Fitting a minibinder to Mpal_0949

The binder covers a surface of strands and loops, mixing hydrophobic and charged side chains, on the UPF0179 protein Mpal_0949 from Methanosphaerula palustris. Every structure here is predicted, and every binding outcome is inferred from those models rather than measured.

Target sequence: MAEIKSKVTLIGAMLARPGLEFIYEGELPACEQCKVRKACNNLKVGRKYRVLSIRATVHGCSVHLNGACAVEIVESPMVGLIKADLAIANSRILPDLSCTQSECKSYPLCHPDGVVSGERYMVSEVLGNAPDHCDKGRSLKLVELLPI

Starting binder, 64 residues: MILAQAKKNGKVYGFYYDKKTGTLYEFIMGESHQRVFIYSMKLDDEEVEEYEKEFEKKIKKLLQ

Predicted complex (target, then binder):
């Protein structure tokens, strides 16, 4: 497994806990004048992160109810479905998020949180067969993905 | 389901848990309803109740 480098960011203090996973949604207009703007907005939009530890420092924030708490984070592994012929450990893929069958049982795994359209990911592990049938009849494998 | 709401500085803050997707998020209600953060969590009913109680305590302390 590739070494995952941690970093420090700020997130809403009301929800900050070790093990919390979140999707970074980007800055809000209120962040433009914020003293800690760069420290709070040092992440990639749409990516998934996991909190490793919480620091005692809390900064005032016009966005979060109880301010922003400093936390140590890493990018989270994601679990999703990809075409079986692409499911090769340690390969790099461009996930296909084009399926619109939103009522399909597999849809959440075909559109995993943290996977951004147009970006490449590493298949870190092939986990097995798809747990549900693909409504389009595709041959899919369940994999673990890491951002590159 | 709404886990907590609070009014501060003329803004209404909310914490919503969507059991269907396992998503908890903080939002600010207003003219256009804006989400602030999305958190991925799988919570059972007991854990949801614990979050509700914790949020209530924190909000009371914050608004003293």
């Amino acid at each position: 497994m590739a070494e995952i480098k941690s970093k420090v960011t700020l997130i809403g203090a009301m929800l900050a806990r070790p093990g919390l996973e979140f999707i970074y949604e980007g800055e809000l207009p209120a962040c433009e004048q914020c003293k800690v703007r760069k420290a709070c907005n040092n992440l990639k939009v749409g990516r998934k992160y996991r909190v490793l530890s919480i620091r005692a420092t809390v900064h005032g924030c016009s966005v979060h109810l109880n301010g922003a708490c400093a936390v140590e984070i890493v990018e989270s592994p994601m679990v999703g479905l990809i075409k079986a012929d692409l499911a090769i450990a340690n390969s790099r893929i461009l996930p296909d998020l084009s399926c619109t069958q939103s009522e399909c049982k597999s849809y959440p795994l075909c559109h995993p949180d943290g996977v951004v359209s147009g970006e490449r990911y590493m298949v870190s592990e092939v986990l097995g067969n798809a747990p549900d049938h693909c409504d389009k009849g595709r041959s899919l494998k369940l994999v673990e993905l890491l951002p590159i | 389901m709404i886990l907590a709401q609070a009014k501060k500085n003329g803004k209404v803050y909310g914490f919503y848990y969507d059991k269907k997707t396992g998503t908890l998020y903080e939002f600010i209600m207003g003219e256009s309803h804006q989400r602030v953060f999305i958190y991925s969590m799988k919570l059972d009913d007991e854990e949801v109740e614990e979050y509700e109680k914790e949020f209530e305590k924190k909000i009371k302390k914050l608004l003293q």

Initially, the binder's strands and helix lie against two target loops, one around Leu15 and one around His64. Each candidate adds mutations to the template, meaning the best binder so far.

Problem: What happens when Tyr13 to Trp in strand 2 is paired with Glu26 to Gln in strand 3?

Solution: The predicted effect is negative, and the template stays. Tyr13 lies against target Val63, His64 and Leu65, while Glu26 hydrogen-bonds to that histidine. The candidate cannot be placed reliably, so extra bulk and lost charge are both only possible causes.

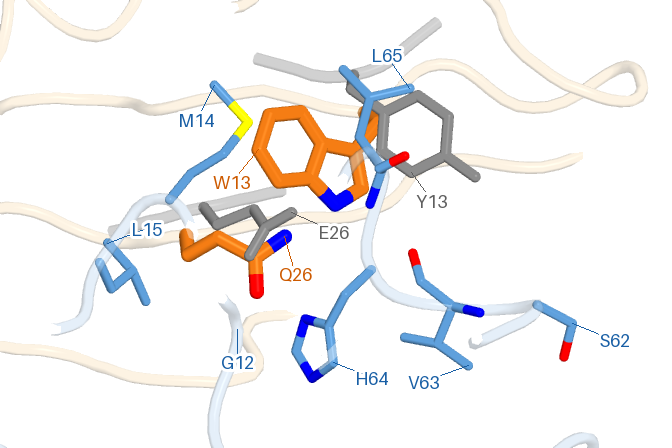
Tyr13 to Trp and Glu26 to Gln near target Val63, His64 and Leu65, with old side chains gray, new ones orange and target residues blue. Only one of the repeated predictions is pictured each time, with dashes for its possible hydrogen bonds; the text follows the consensus of the predictions, so the two can differ.

Problem: How do the strand mutations Glu26 to Leu and Tyr39 to Phe fare alongside Tyr51 to Asp and Leu62 to Asn in the helix?

Solution: They are predicted to weaken binding greatly and are dropped. No dependable pose emerges. Leucine cannot keep the hydrogen bond to target His64, and polar groups replace side chains that covered target Leu15 and Leu65, any of which could matter.

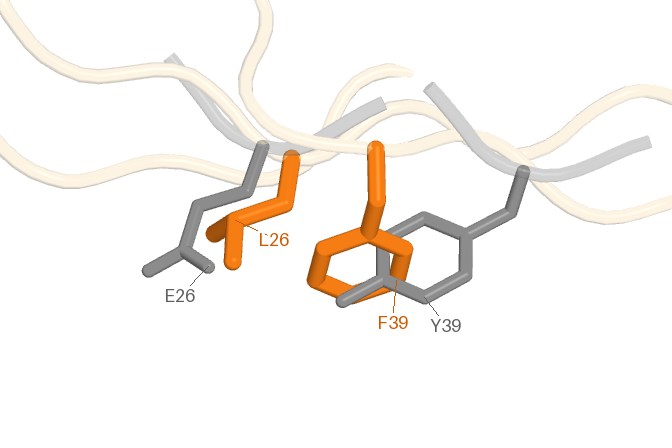
Tyr39 to Phe and Glu26 to Leu, with the old binder overlaid on the new pose and no target residue near enough to draw.

Problem: What follows from Ile38 to Lys in a loop, with Glu54 to Asp and Leu62 to Ile in the helix?

Solution: This candidate is predicted to strengthen binding and becomes the template. Where Ile38 only grazed the target, Lys38 forms a salt bridge with its Asp113 and a backbone hydrogen bond with its Ile23. These plausibly explain the gain, though no mutation is tested alone. Asp54 has no lasting contact, and Ile62 keeps leucine's partners.

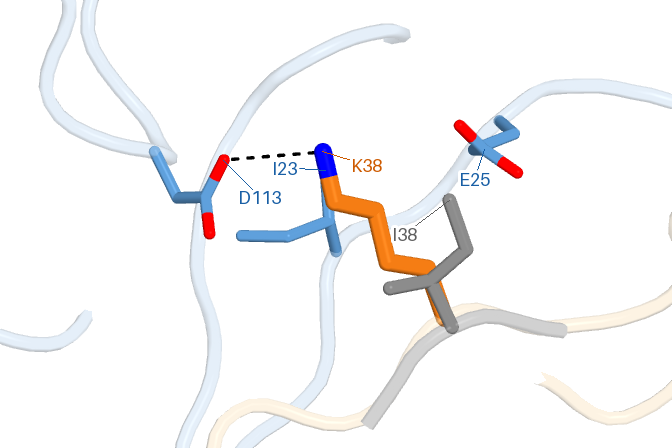
Ile38 to Lys beside target Ile23, Glu25 and Asp113.

Problem: What comes of Lys8 to Leu in strand 1, Phe37 to His in a loop, Ser40 to Gly in strand 4 and Lys58 to Glu in the helix?

Solution: The predicted effect is positive, so all four carry forward. His37 hydrogen-bonds to target Glu25, replacing phenylalanine's packing. The pose shifts: position 40 changes its backbone partner from target Glu21 to Ile23, and Lys38 from target Ile23 to Glu25. This new strand alignment may fit better. Leu8 only brushes target Leu65, and Glu58 remains against target Met14.

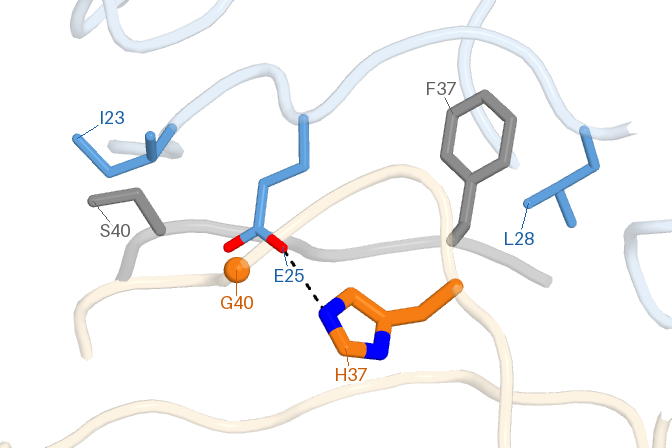
Ser40 to Gly and Phe37 to His near target Ile23, Glu25 and Leu28, with the old binder overlaid on the new pose.

Problem: How does the complex respond to Val36 to Gln in a loop and Met41 to Ala in strand 4?

Solution: The pair is predicted to stabilize it and joins the template. Position 36 loosens its contact with target Leu28, and alanine gives up most of methionine's packing against target Leu15 and Leu20. These losses do not explain the gain, although a small residue may let the paired strands settle.

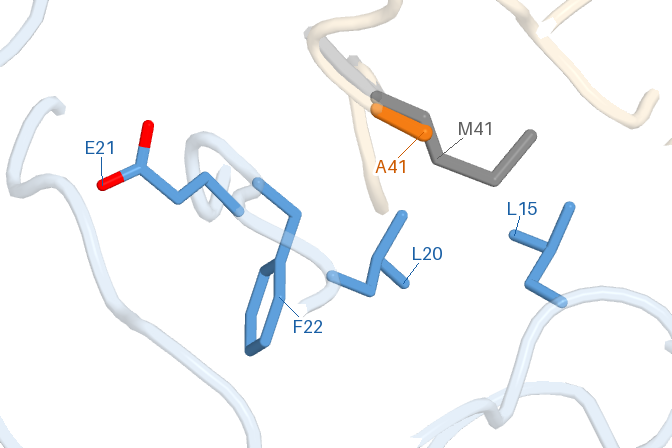
Met41 to Ala beside target Leu15, Leu20 and Phe22.

Problem: What about Leu43 to Val in strand 4 with Lys57 to Glu in the helix?

Solution: The predicted effect is slightly positive, and both are kept. Position 43 skims target Leu20 either way, and position 57 has no steady partner. Any benefit may be indirect, since binder Tyr39 gains contact with target Leu15 while binder Leu24 loses it.

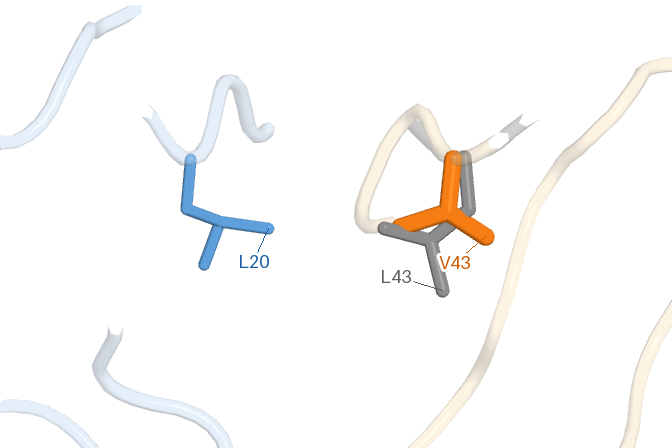
Leu43 to Val beside target Leu20.

Problem: What if three tyrosines change, with Tyr25 to Lys in strand 3, Tyr39 to Phe and Tyr51 to Phe?

Solution: The predicted effect is about neutral, leaving the template unchanged. Both phenylalanines retain the ring packing but lose hydrogen bonds to the target backbone, at Leu10 and Leu15 respectively. Lys25 loses only a marginal contact. The rings seem to matter more than their hydroxyls, though new hydrogen bonds elsewhere may compensate.

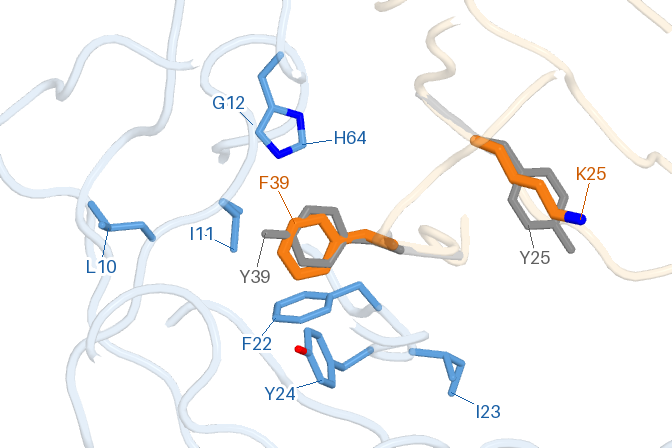
Tyr39 to Phe and Tyr25 to Lys, with target Leu10, Ile11, Phe22, Tyr24 and His64.

Problem: What do Tyr51 to Trp and Ile62 to Val do in the helix?

Solution: They are predicted to destabilize the complex and are set aside. Tryptophan reaches target Leu20 but loses the hydrogen bond to the target's Leu15 backbone, while the shorter valine scarcely reaches target Leu65. Phenylalanine also lacked that bond without an evident penalty, so excess bulk at 51 or thinner packing at 62 seems the likelier cause.

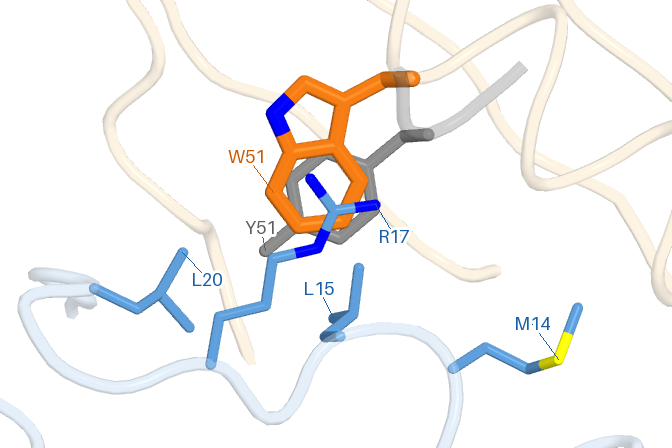
Tyr51 to Trp among target Met14, Leu15, Arg17 and Leu20.

Problem: How does a candidate with Phe15 to Ser in strand 2 and Glu26 to Met compare?

Solution: The predicted effect is strongly negative, and neither is kept. In the template, Phe15 rests on target Met14 and Glu26 bonds to target His64. The candidate has no trustworthy placement, as with the earlier Glu26 replacements. That pattern implicates the glutamate, but losing the aromatic ring could also contribute.

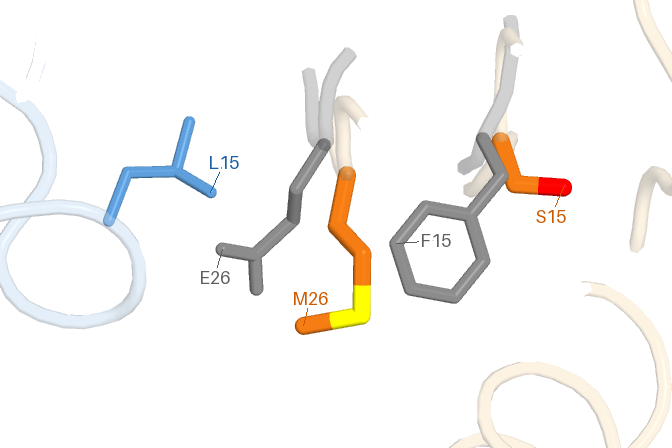
Glu26 to Met and Phe15 to Ser with target Leu15, the old binder overlaid on the new pose.

Problem: What results from Ala41 to Leu, together with Asp54 to Tyr and Glu58 to Lys in the helix?

Solution: This set is predicted to weaken binding, so the template stands. Leu41 adds contact with target Leu20 and Phe22. Tyr54 and Lys58 bond to the target backbone but give up, respectively, a salt bridge that has by now formed with target Arg17 and a hydrogen bond to target Asn66. Those acidic side chains may be worth more than the added packing.

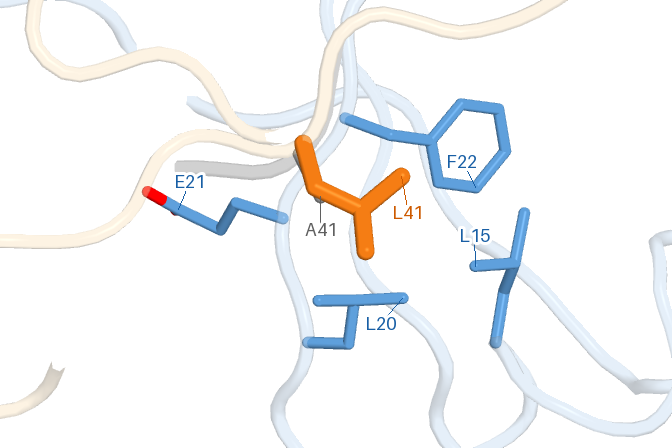
Ala41 to Leu beside target Leu15, Leu20 and Phe22.

Problem: Where do Leu24 to Phe in strand 3, Lys38 to Tyr and Lys42 to Tyr in strand 4 lead?

Solution: They are predicted to destabilize the complex severely and are discarded. The lysines make backbone hydrogen bonds with target Glu25 and Glu21, and Lys42 now holds the salt bridge to target Asp113. In the candidate the pose shifts: Tyr42 loses steady contact, Phe24 meets target Leu15, and Tyr38 moves onto the hydrophobic patch used by binder Tyr39. Disrupted strand pairing is a likely cause.

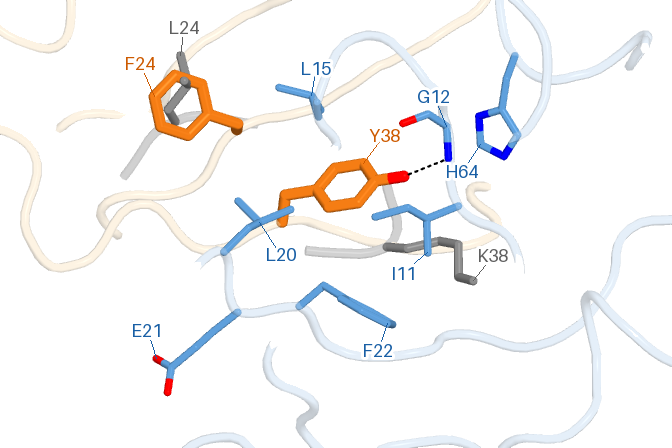
Lys38 to Tyr and Leu24 to Phe near target Ile11, Leu15 and Phe22, with the old binder overlaid on the new pose.

Problem: What is the effect of Lys20 to Arg in a loop and Ile28 to Trp in strand 3?

Solution: Predicted binding is essentially unchanged, and the template is retained. Trp28 touches target Val63, as isoleucine does, and adds a hydrogen bond to the target's Ser62 backbone. Arg20 loses a faint contact with target Glu103. There appears to be room for a larger residue at 28, with no clear reward.

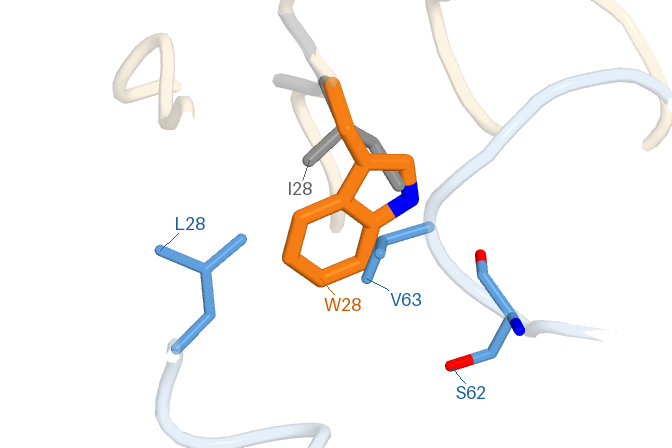
Ile28 to Trp near target Leu28, Ser62 and Val63.

Problem: How does Lys11 to Tyr in strand 2 fare with Gly40 to Ser and Ile62 to Leu?

Solution: The predicted effect is negative, and none carries forward. Ser40 keeps the backbone bond to target Ile23 and adds a hydrogen bond to target Glu25, Leu62 still meets target Leu65, and Tyr11 finds no stable partner where lysine grazed target Ser62. These contacts leave the decline unexplained.

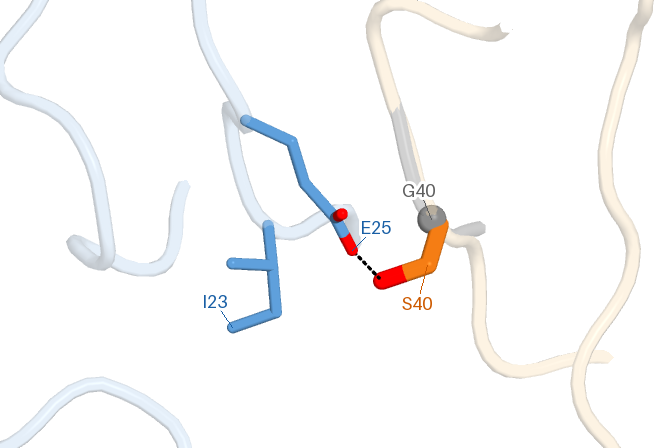
Gly40 to Ser beside target Ile23 and Glu25.

Problem: What happens with Tyr39 to Glu, plus Glu47 to Ser and Ile62 to Asn in the helix?

Solution: The candidate is predicted to weaken binding and is not adopted. Glu39 stays among target Ile11, Leu15 and Phe22 but loses the ring's contacts with target Tyr24 and His64. Asn62 lets go of target Leu65, while position 47 remains peripheral. Placing charged or polar groups at hydrophobic sites probably accounts for the loss.

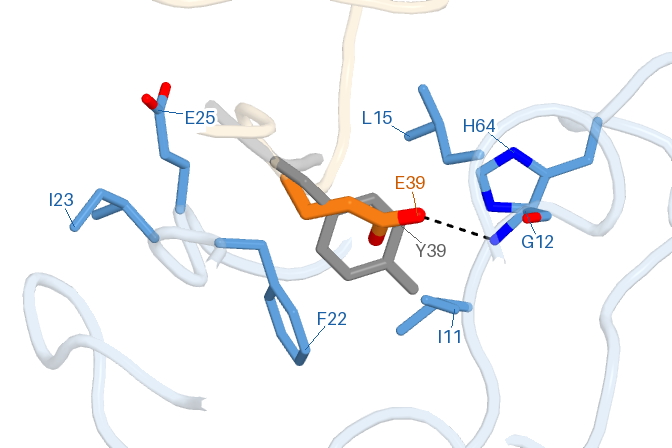
Tyr39 to Glu among target Ile11, Gly12, Leu15 and Phe22.

The best design overall is the template completed by Leu43 to Val and Lys57 to Glu. It has a confidently modelled interface and is predicted to bind far better than the starting binder.

Final sequence: MILAQAKLNGKVYGFYYDKKTGTLYEFIMGESHQRQHKYGAKVDDEEVEEYEKDFEEEIKKILQ

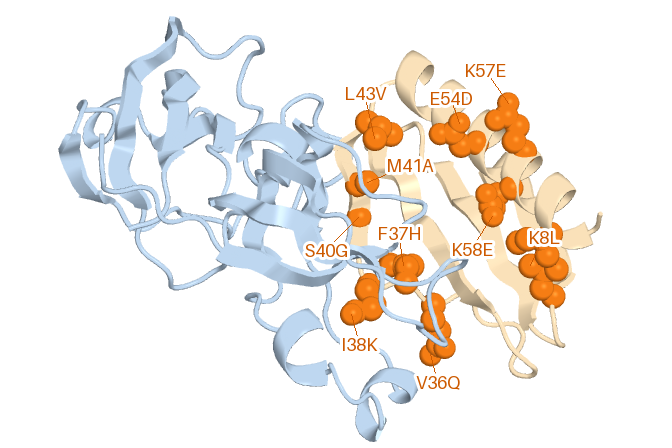
The final complex, with the target pale blue, the binder pale orange and side chains that differ from the start as orange spheres.

The predictions favor a binder whose backbone at positions 38, 40 and 42 pairs with target Glu25, Ile23 and Glu21, with lysines at 38 and 42 and small residues at 40 and 41. They favor an aromatic ring at 39 against target Ile11, Leu15 and Phe22, and another at 51 against target Leu15 and Arg17. Tyrosine or phenylalanine appears to serve at both.

Around this core, the preferred design places Glu26 at target His64, Asp54 at target Arg17 and Glu58 at target Asn66, while its Phe15, Phe55 and Ile62 cover target Met14 and Leu65. Because the mutations come in groups, each preference is an inference. The predictions argue against replacing Glu26, exchanging the paired lysines for tyrosines, putting a charge at 39, or making position 62 shorter or polar.